# Shaping a nanobody against a CHRD domain-containing protein

The target was a CHRD domain-containing protein from Bacteroidota.

Target sequence: MLCSILIISFLYFIPGWYDILVYNRIKHYSVMSNTCRTTGIGMILIFGLAFFSGACKKDKKDPNPSINYKEYRLFNISGGSSVDAGSFRIDELQDGNTKITILISEPFRQDGTGFQASVNKKDSEGNELVLSNLGLVNGGSGSLVVNPVLSSGTNLPVKYNELVGPYGYYVKILNGANVQARGDIE

Starting nanobody (both chains numbered sequentially, without an antibody scheme): QVQLQESGGGLVQAGGSLRLSCAASGSTSGISSTGWYRQAPGKQRELLASINSDGRAYYADSVKDRFTISRDNAKNTVYLQINSLKPEDTAVYYCNSLVRVSRLLSNSYWGQGTQVTVSS

Here is the predicted structure of the unmutated complex.
């Protein structure tokens, strides 16, 4: 699926060539993907004028869409009390793998930096074990998307049903040595 | 049970290169993944690259064209080659190794870090 955008109304002029958006074959171009919110664009040249038609990356025909999800809150406790610091969402993908989307609230963002995020669990002795090093939350936008979530020890996908439940996992987001945000997964 | 020692840091001029080493000792046969991180003054610790026990490597987008991670299994050492260094690469560089305890979970072990300073 492609998103159409553009400002310029023109006709094609690339005759006979077709394996592109240019032919508008109905069965191939009827939809745009879920990732196309980020703006896919395409360009069609007709009569010396240019059209941009939106080319949605990973259009609505995503072969591995989200089929279920849960949302969780993030908290900052470094100020002596628990303050709402944002949220994260865990999606169950159609193949059973996991997508995590993190969004830190504005008071805890910081332009020009990244906050290391991870999924962890404590063992019975209180040692912190690592399930997944998720990467850097953008300090400016406060966001991180990880798709799919991989176990850091094996670099293999983590299944949704292995993560979401009363298993004691949590998301932790670090600002240096300090916990910028943390939220339990239940 | 796993101890990590970083080395190879130092002062280097912009455009230069360094090779960092992460030597592992102790119960090293269980290491499933080793990664390199850095933390610049006033900034967060960030993952740069990792290599798992089967040799597959991952790189952060910010460094994938300049950094190369590799491993010498005979020496239990993971290297980070850092090229085309810029002043913004100035940081303490840390290695981290994971030892699996289950399918999903690992123990995490850190080195003490090695300073890299890039002068302009």

All structures and outcomes here were computed by evaluating predicted interfaces, and none was measured.

## CDR3 and its target neighbours

Step 1 made the CDR3 edit L104F, which was predicted to be severely damaging. Leu104 had rested against the target's Leu131 and Glu162, but with phenylalanine the nanobody could not be placed reliably. The rigid ring may have been too bulky for this site.

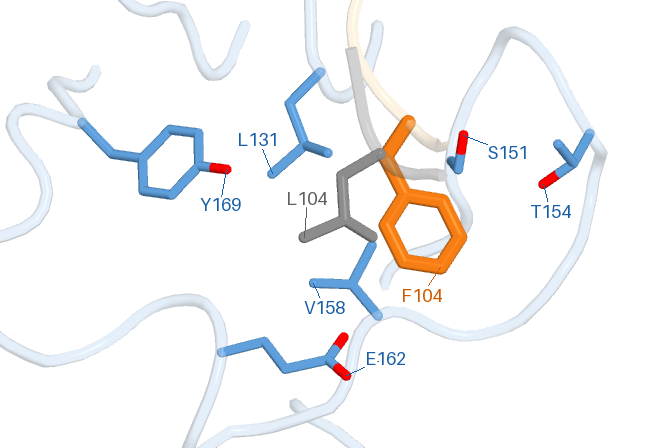
L104F, with the old side chain gray, the new one orange and target residues, including Leu131, Val158 and Glu162, blue. Each close-up shows one of several predicted models, with close polar atoms joined by dashes; the description keeps to bonds found in a majority of the models.

Step 2, R103G, left the nanobody far less likely to bind, by the model. Arg103 had formed a salt bridge with target Glu162, and the variant had no dependable docking position. Glycine removes the charge and loosens the backbone, and either could have mattered. The starting design remained the current lead.

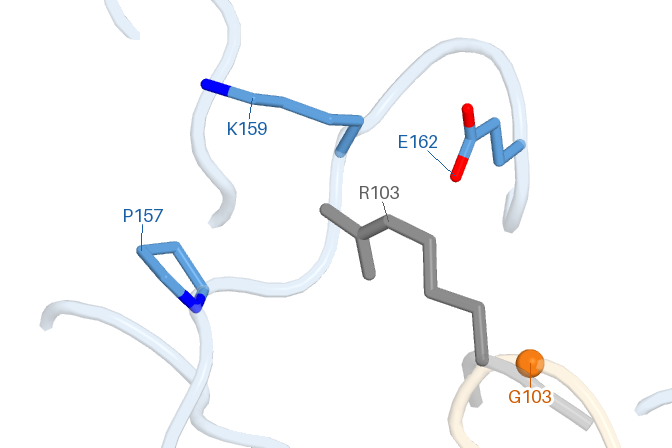
R103G beside target Pro157, Lys159 and Glu162.

Step 3 introduced N107R, which was superior by the score and became the current lead. Asn107 had only grazed target Leu129. The longer arginine lay against that leucine and reached target Asp123 to form a salt bridge, so both its hydrocarbon stem and its charged tip probably contributed.

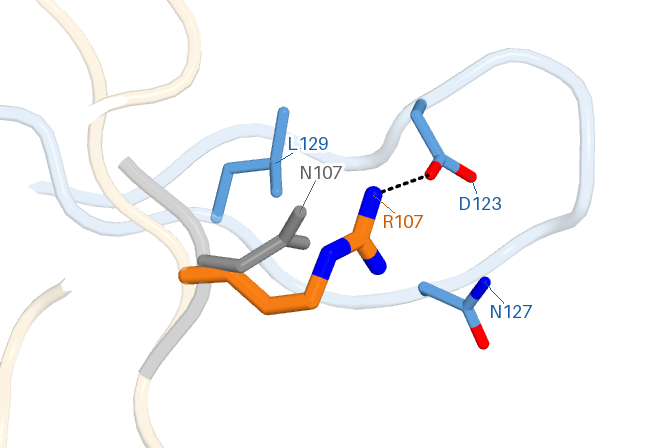
N107R beside target Asp123, Asn127 and Leu129.

In step 4, S102N was predicted to be tolerated, but was not kept. Serine and asparagine both merely brushed target Gly153, suggesting that this CDR3 side chain had little part in the interface.

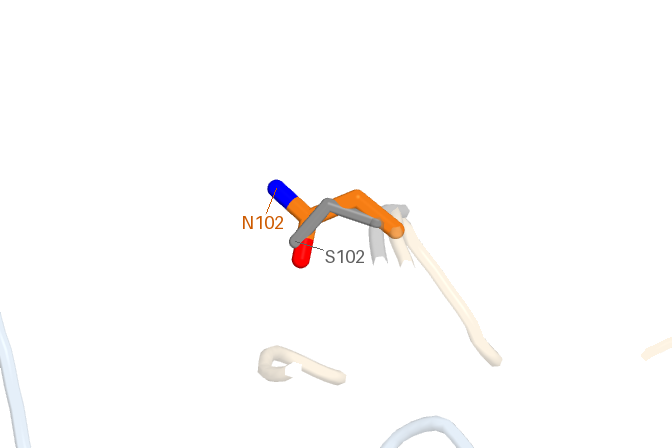
S102N, with no target residue near enough to be drawn.

Step 5, S106D, was predicted to destabilize the complex and was dropped. Ser106 had hydrogen-bonded to target Ser152 and Gly153, while its backbone paired with that of target Val130. Aspartate kept the Val130 and Gly153 bonds but lost the contacts with Ser152. A larger, charged group may have fitted poorly against this target loop.

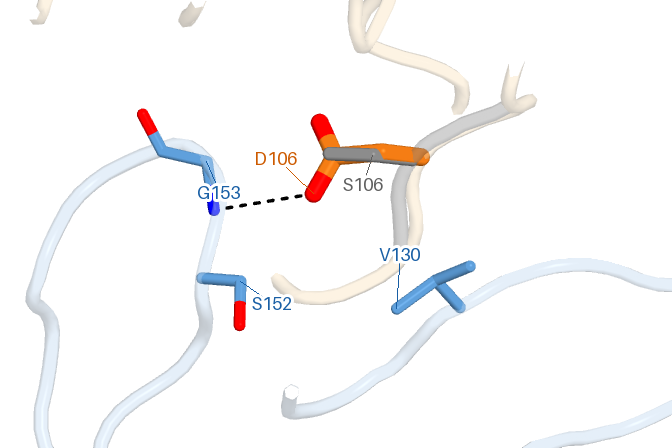
S106D beside target Val130, Ser152 and Gly153.

Step 6 combined L104F with S106V and was far inferior to the current lead by the score. The nanobody shifted on the target: Phe104 met target Ser151 and Thr154 instead of Leu131, Val158 and Glu162. Val106 retained the backbone bond to target Val130. Step 1 made phenylalanine the likelier cause, although valine was never tested alone.

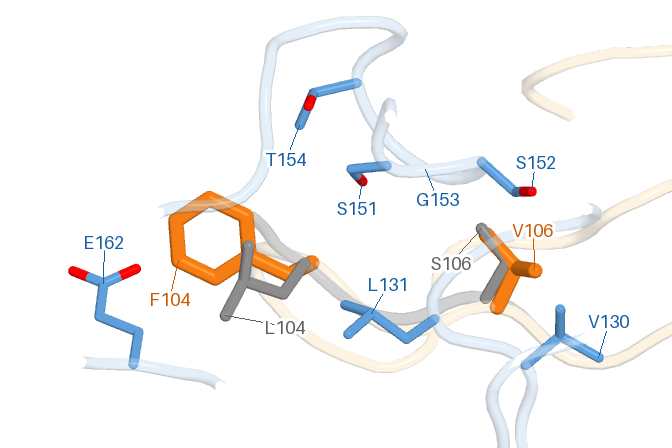
L104F and S106V among target residues including Val130, Ser152, Thr154 and Glu162.

Step 7 paired S102T with L105T, was predicted to be neutral, and left the current lead in place. Thr102 remained at the fringe of target Gly153. Thr105 preserved leucine's contacts with target Leu129 and Leu131 and added Val130, so a large hydrophobic side chain seemed unnecessary there.

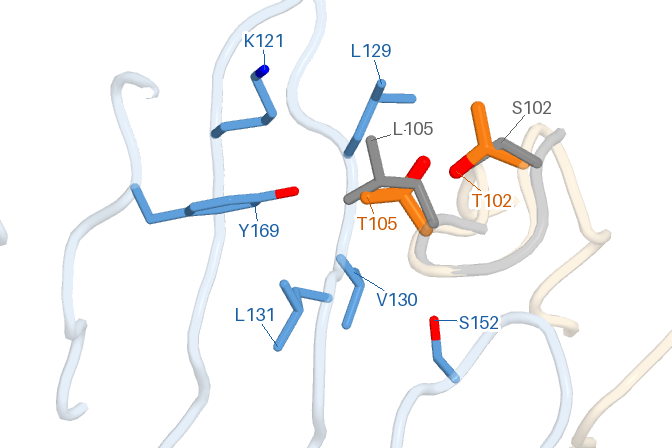
S102T and L105T, with target residues including Leu129, Val130 and Leu131.

In step 8, S106A was predicted to stabilize the complex and was carried forward. Alanine gave up the hydrogen bonds to target Ser152 and Gly153, but still touched Ser152 and paired with the backbone of Val130. Elsewhere, binder Leu104 gained a backbone bond to target Gly153, and binder Ser32 and Asn52 engaged target Asn155. A buried hydroxyl must repay the cost of leaving water, and a methyl group may simply have let the surfaces settle together better.

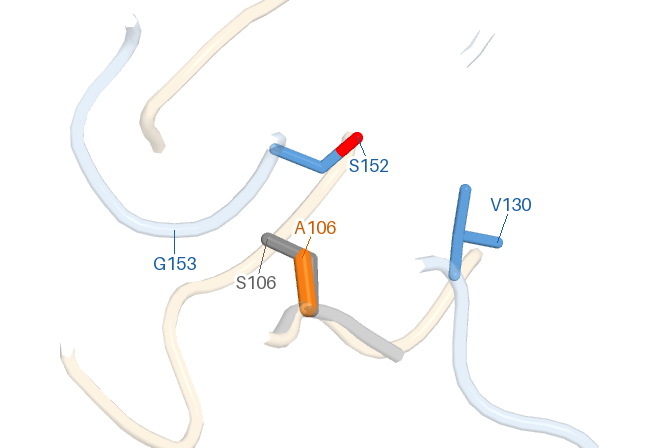
S106A beside target Val130, Ser152 and Gly153.

Step 9 brought L98I and L105F together and was predicted to be severely damaging, so neither was kept. Leu98 had contacted target Val130, and Leu105 target Lys121, Leu129 and Leu131. The variant yielded no trustworthy arrangement of the complex, and this step alone could not separate the two CDR3 edits.

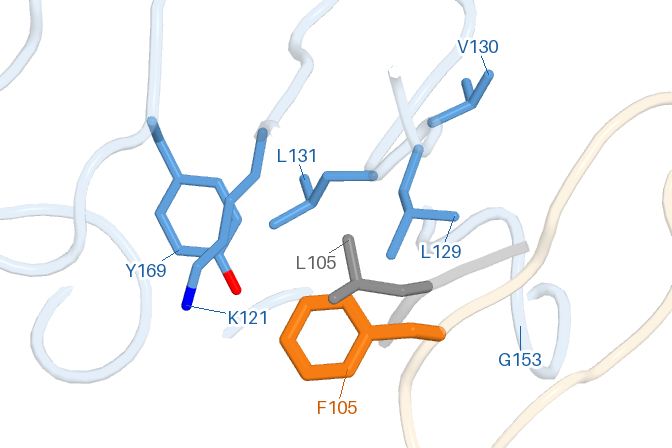
L105F, with the variant overlaid on the earlier design's pose, near target Lys121, Leu129 and Leu131.

## CDR2 alongside CDR3

Step 10 made R56K and Y58R in CDR2, came out level with the current lead by the score, and was set aside. Neither residue at binder position 56 held a lasting target contact, and both at position 58 only skimmed target Leu150. The added positive charge apparently found no partner.

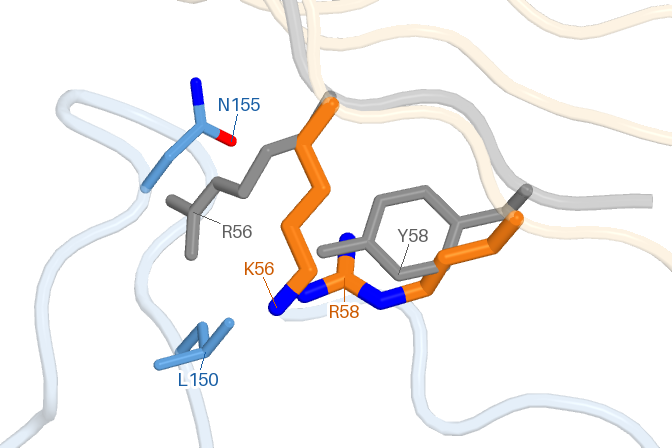
R56K and Y58R, with target Leu150 and Asn155.

Step 11 tested L105F alone, which was predicted to be tolerated but was not adopted. The ring kept leucine's contacts and added target Val130 and Tyr169, without evident benefit. Because step 9 began from the same design, its loss now pointed to L98I, alone or in combination. Isoleucine branches next to the backbone, which may not have suited that position.

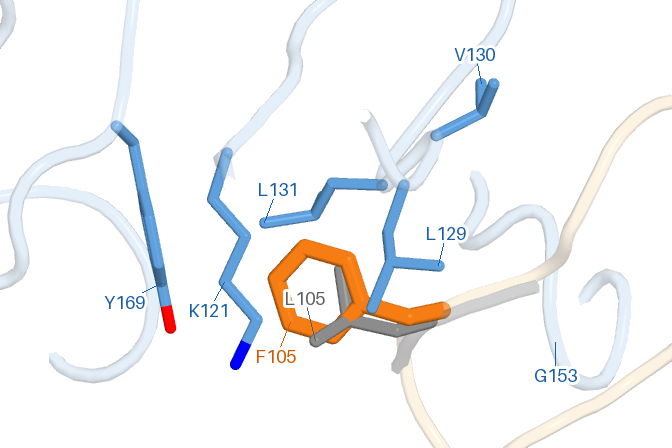
L105F among target residues including Leu129, Val130, Leu131 and Tyr169.

With N52L and L104D in step 12, the nanobody was about as likely to bind, by the model, and the current lead stood. Leu52 touched target Asn155 as asparagine had. Asp104 lost leucine's packing and sat near the like charge of target Glu162, but hydrogen-bonded to target Ser151. Gains and losses may have cancelled, including any from Leu52. Position 104 thus seemed more sensitive to bulk than to polarity.

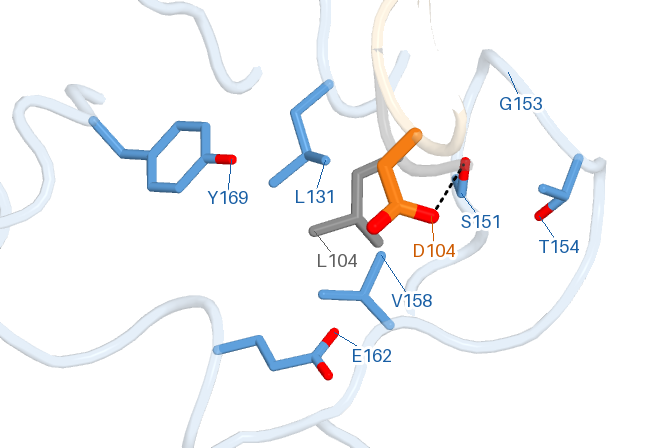
L104D among target residues including Ser151, Val158 and Glu162.

## CDR1 and the base of CDR3

Step 13 joined S32T in CDR1 with R100A in CDR3, a pair predicted to be advantageous, and the variant became the current lead. Thr32 kept serine's hydrogen bonds to target Ser152 and Asn155 and added packing against Gly153, plausibly through its extra methyl group. Ala100 still touched that glycine but lost arginine's hydrogen bond to it. Compact side chains may have suited this loop, though neither edit could be credited separately.

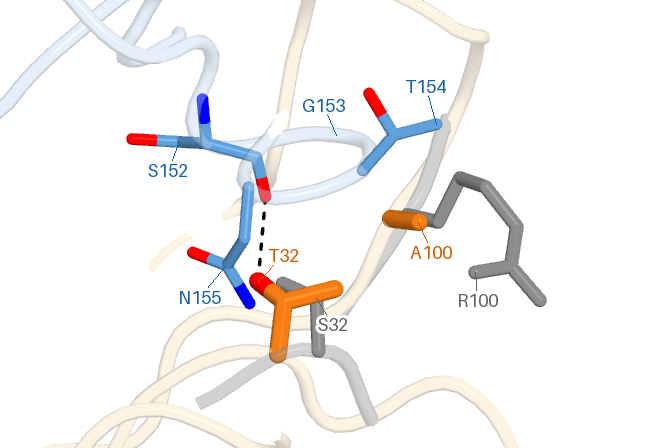
S32T and R100A beside target Ser152, Gly153, Thr154 and Asn155.

Step 14, L98F, was inferior by the score and was discarded. Phenylalanine retained the contact with target Val130 and reached Asn133, while the binder's framework residue Gln44 lost a hydrogen bond to the backbone of target Ala177. Together with step 9, this suggested that leucine's shape mattered more than hydrophobicity alone.

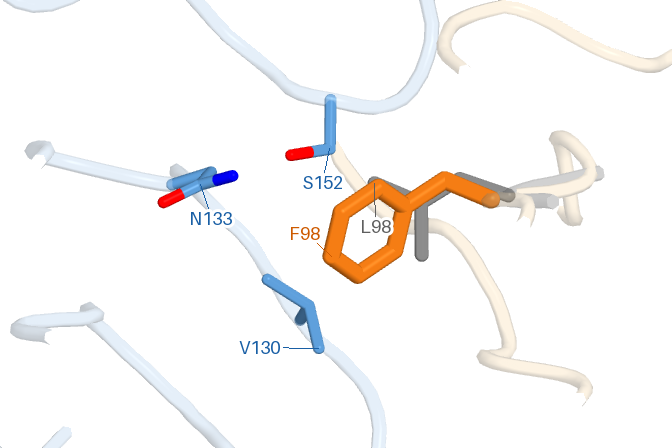
L98F beside target Val130, Asn133 and Ser152.

## The target strands at Leu136 and Leu129

In step 15, G30S in CDR1 and Y58E in CDR2 were predicted to be neutral together and were not retained. Binder position 30 had no persistent target contact before or after. Position 58 exchanged a glancing contact with target Leu136 for one with Gly135, leaving the negative charge with no apparent role.

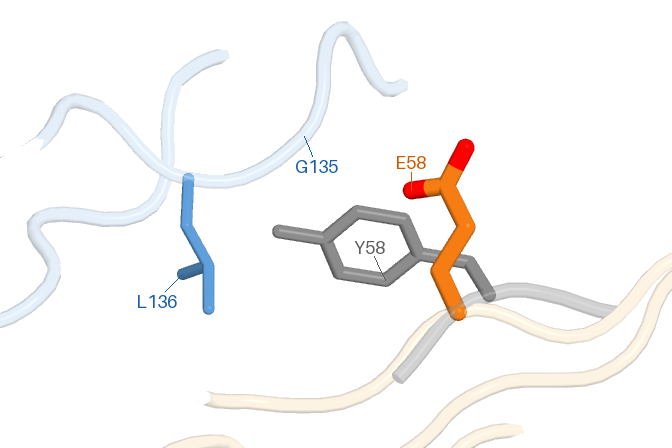
Y58E beside target Gly135 and Leu136.

Step 16 made N52T and Y58L, which left the nanobody more likely to bind, by the model, and both entered the current lead. Thr52 maintained the contact with target Asn155. Leu58 settled against target Leu136, which tyrosine had hardly reached. This hydrophobic pairing offered a plausible explanation, since charged residues at position 58 had brought no gain, but the two edits were not tested apart.

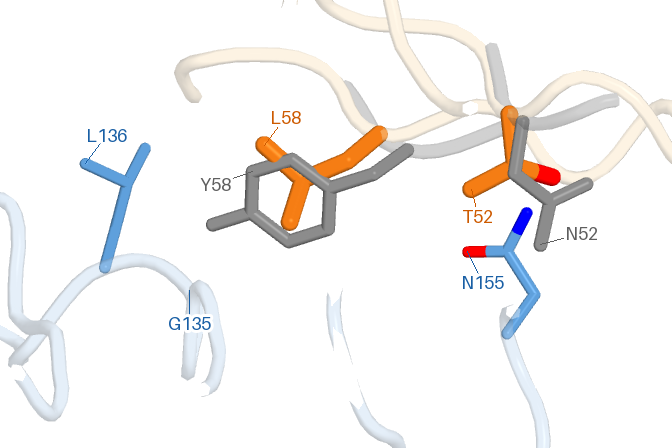
N52T and Y58L, with target Gly135, Leu136 and Asn155.

Step 17 applied L105F to this new lead, and it was predicted to be tolerated, with no advantage. Phenylalanine added target Lys121 and Tyr169 to leucine's contacts with Leu129 and Leu131. As in step 11, touching more residues did not improve the prediction, and leucine stayed.

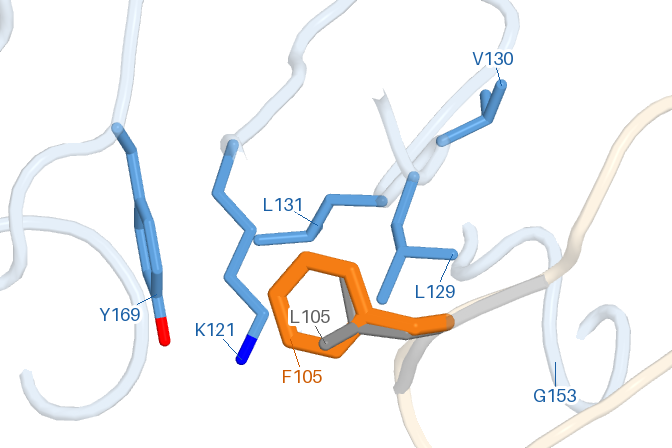
L105F among target residues including Lys121, Leu129, Leu131 and Tyr169.

## The whole interface

The best design came from step 16 and carried S32T, N52T, Y58L, R100A, S106A and N107R. It was far superior to the start by the score, and its interface was predicted with confidence.

Final sequence: QVQLQESGGGLVQAGGSLRLSCAASGSTSGITSTGWYRQAPGKQRELLASITSDGRALYADSVKDRFTISRDNAKNTVYLQINSLKPEDTAVYYCNSLVAVSRLLARSYWGQGTQVTVSS

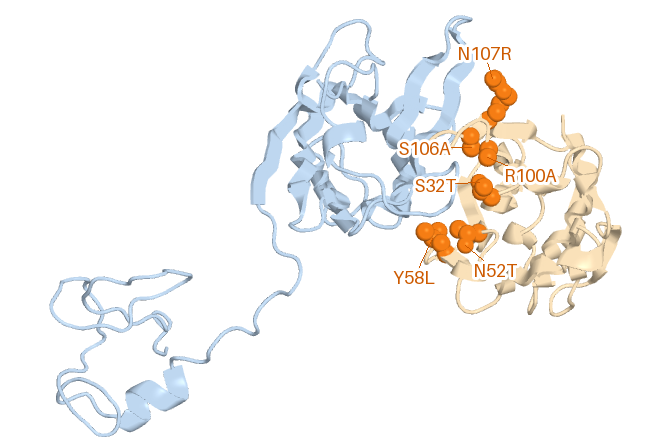
The final complex, with the target pale blue, the binder pale orange and side chains that differ from the start as orange spheres.

The predictions favored a CDR3 held by salt bridges, from binder Arg103 to target Glu162 and from binder Arg107 to target Asp123. Between them, the backbones of Leu104 and Ala106 bonded to target Gly153 and Val130, respectively. Position 106 did best with a small, uncharged side chain, and position 98 with leucine against target Val130.

Around this core, the model preferred binder Thr32 with Ala100 against the target's Ser152 to Asn155 loop, and binder Thr52 with Leu58 against target Asn155 and Leu136, each supported only as a pair. The unedited framework residues Tyr37, Gln44 and Leu47 supplied further contacts. Binder positions 30, 56, 102 and 105 accepted the substitutions tried without predicted gain.

The predictions argued against glycine at binder position 103, phenylalanine at 98 or 104, aspartate at 106 and probably isoleucine at 98. Overall, they favored paired charges and side chains sized to their sites over added bulk.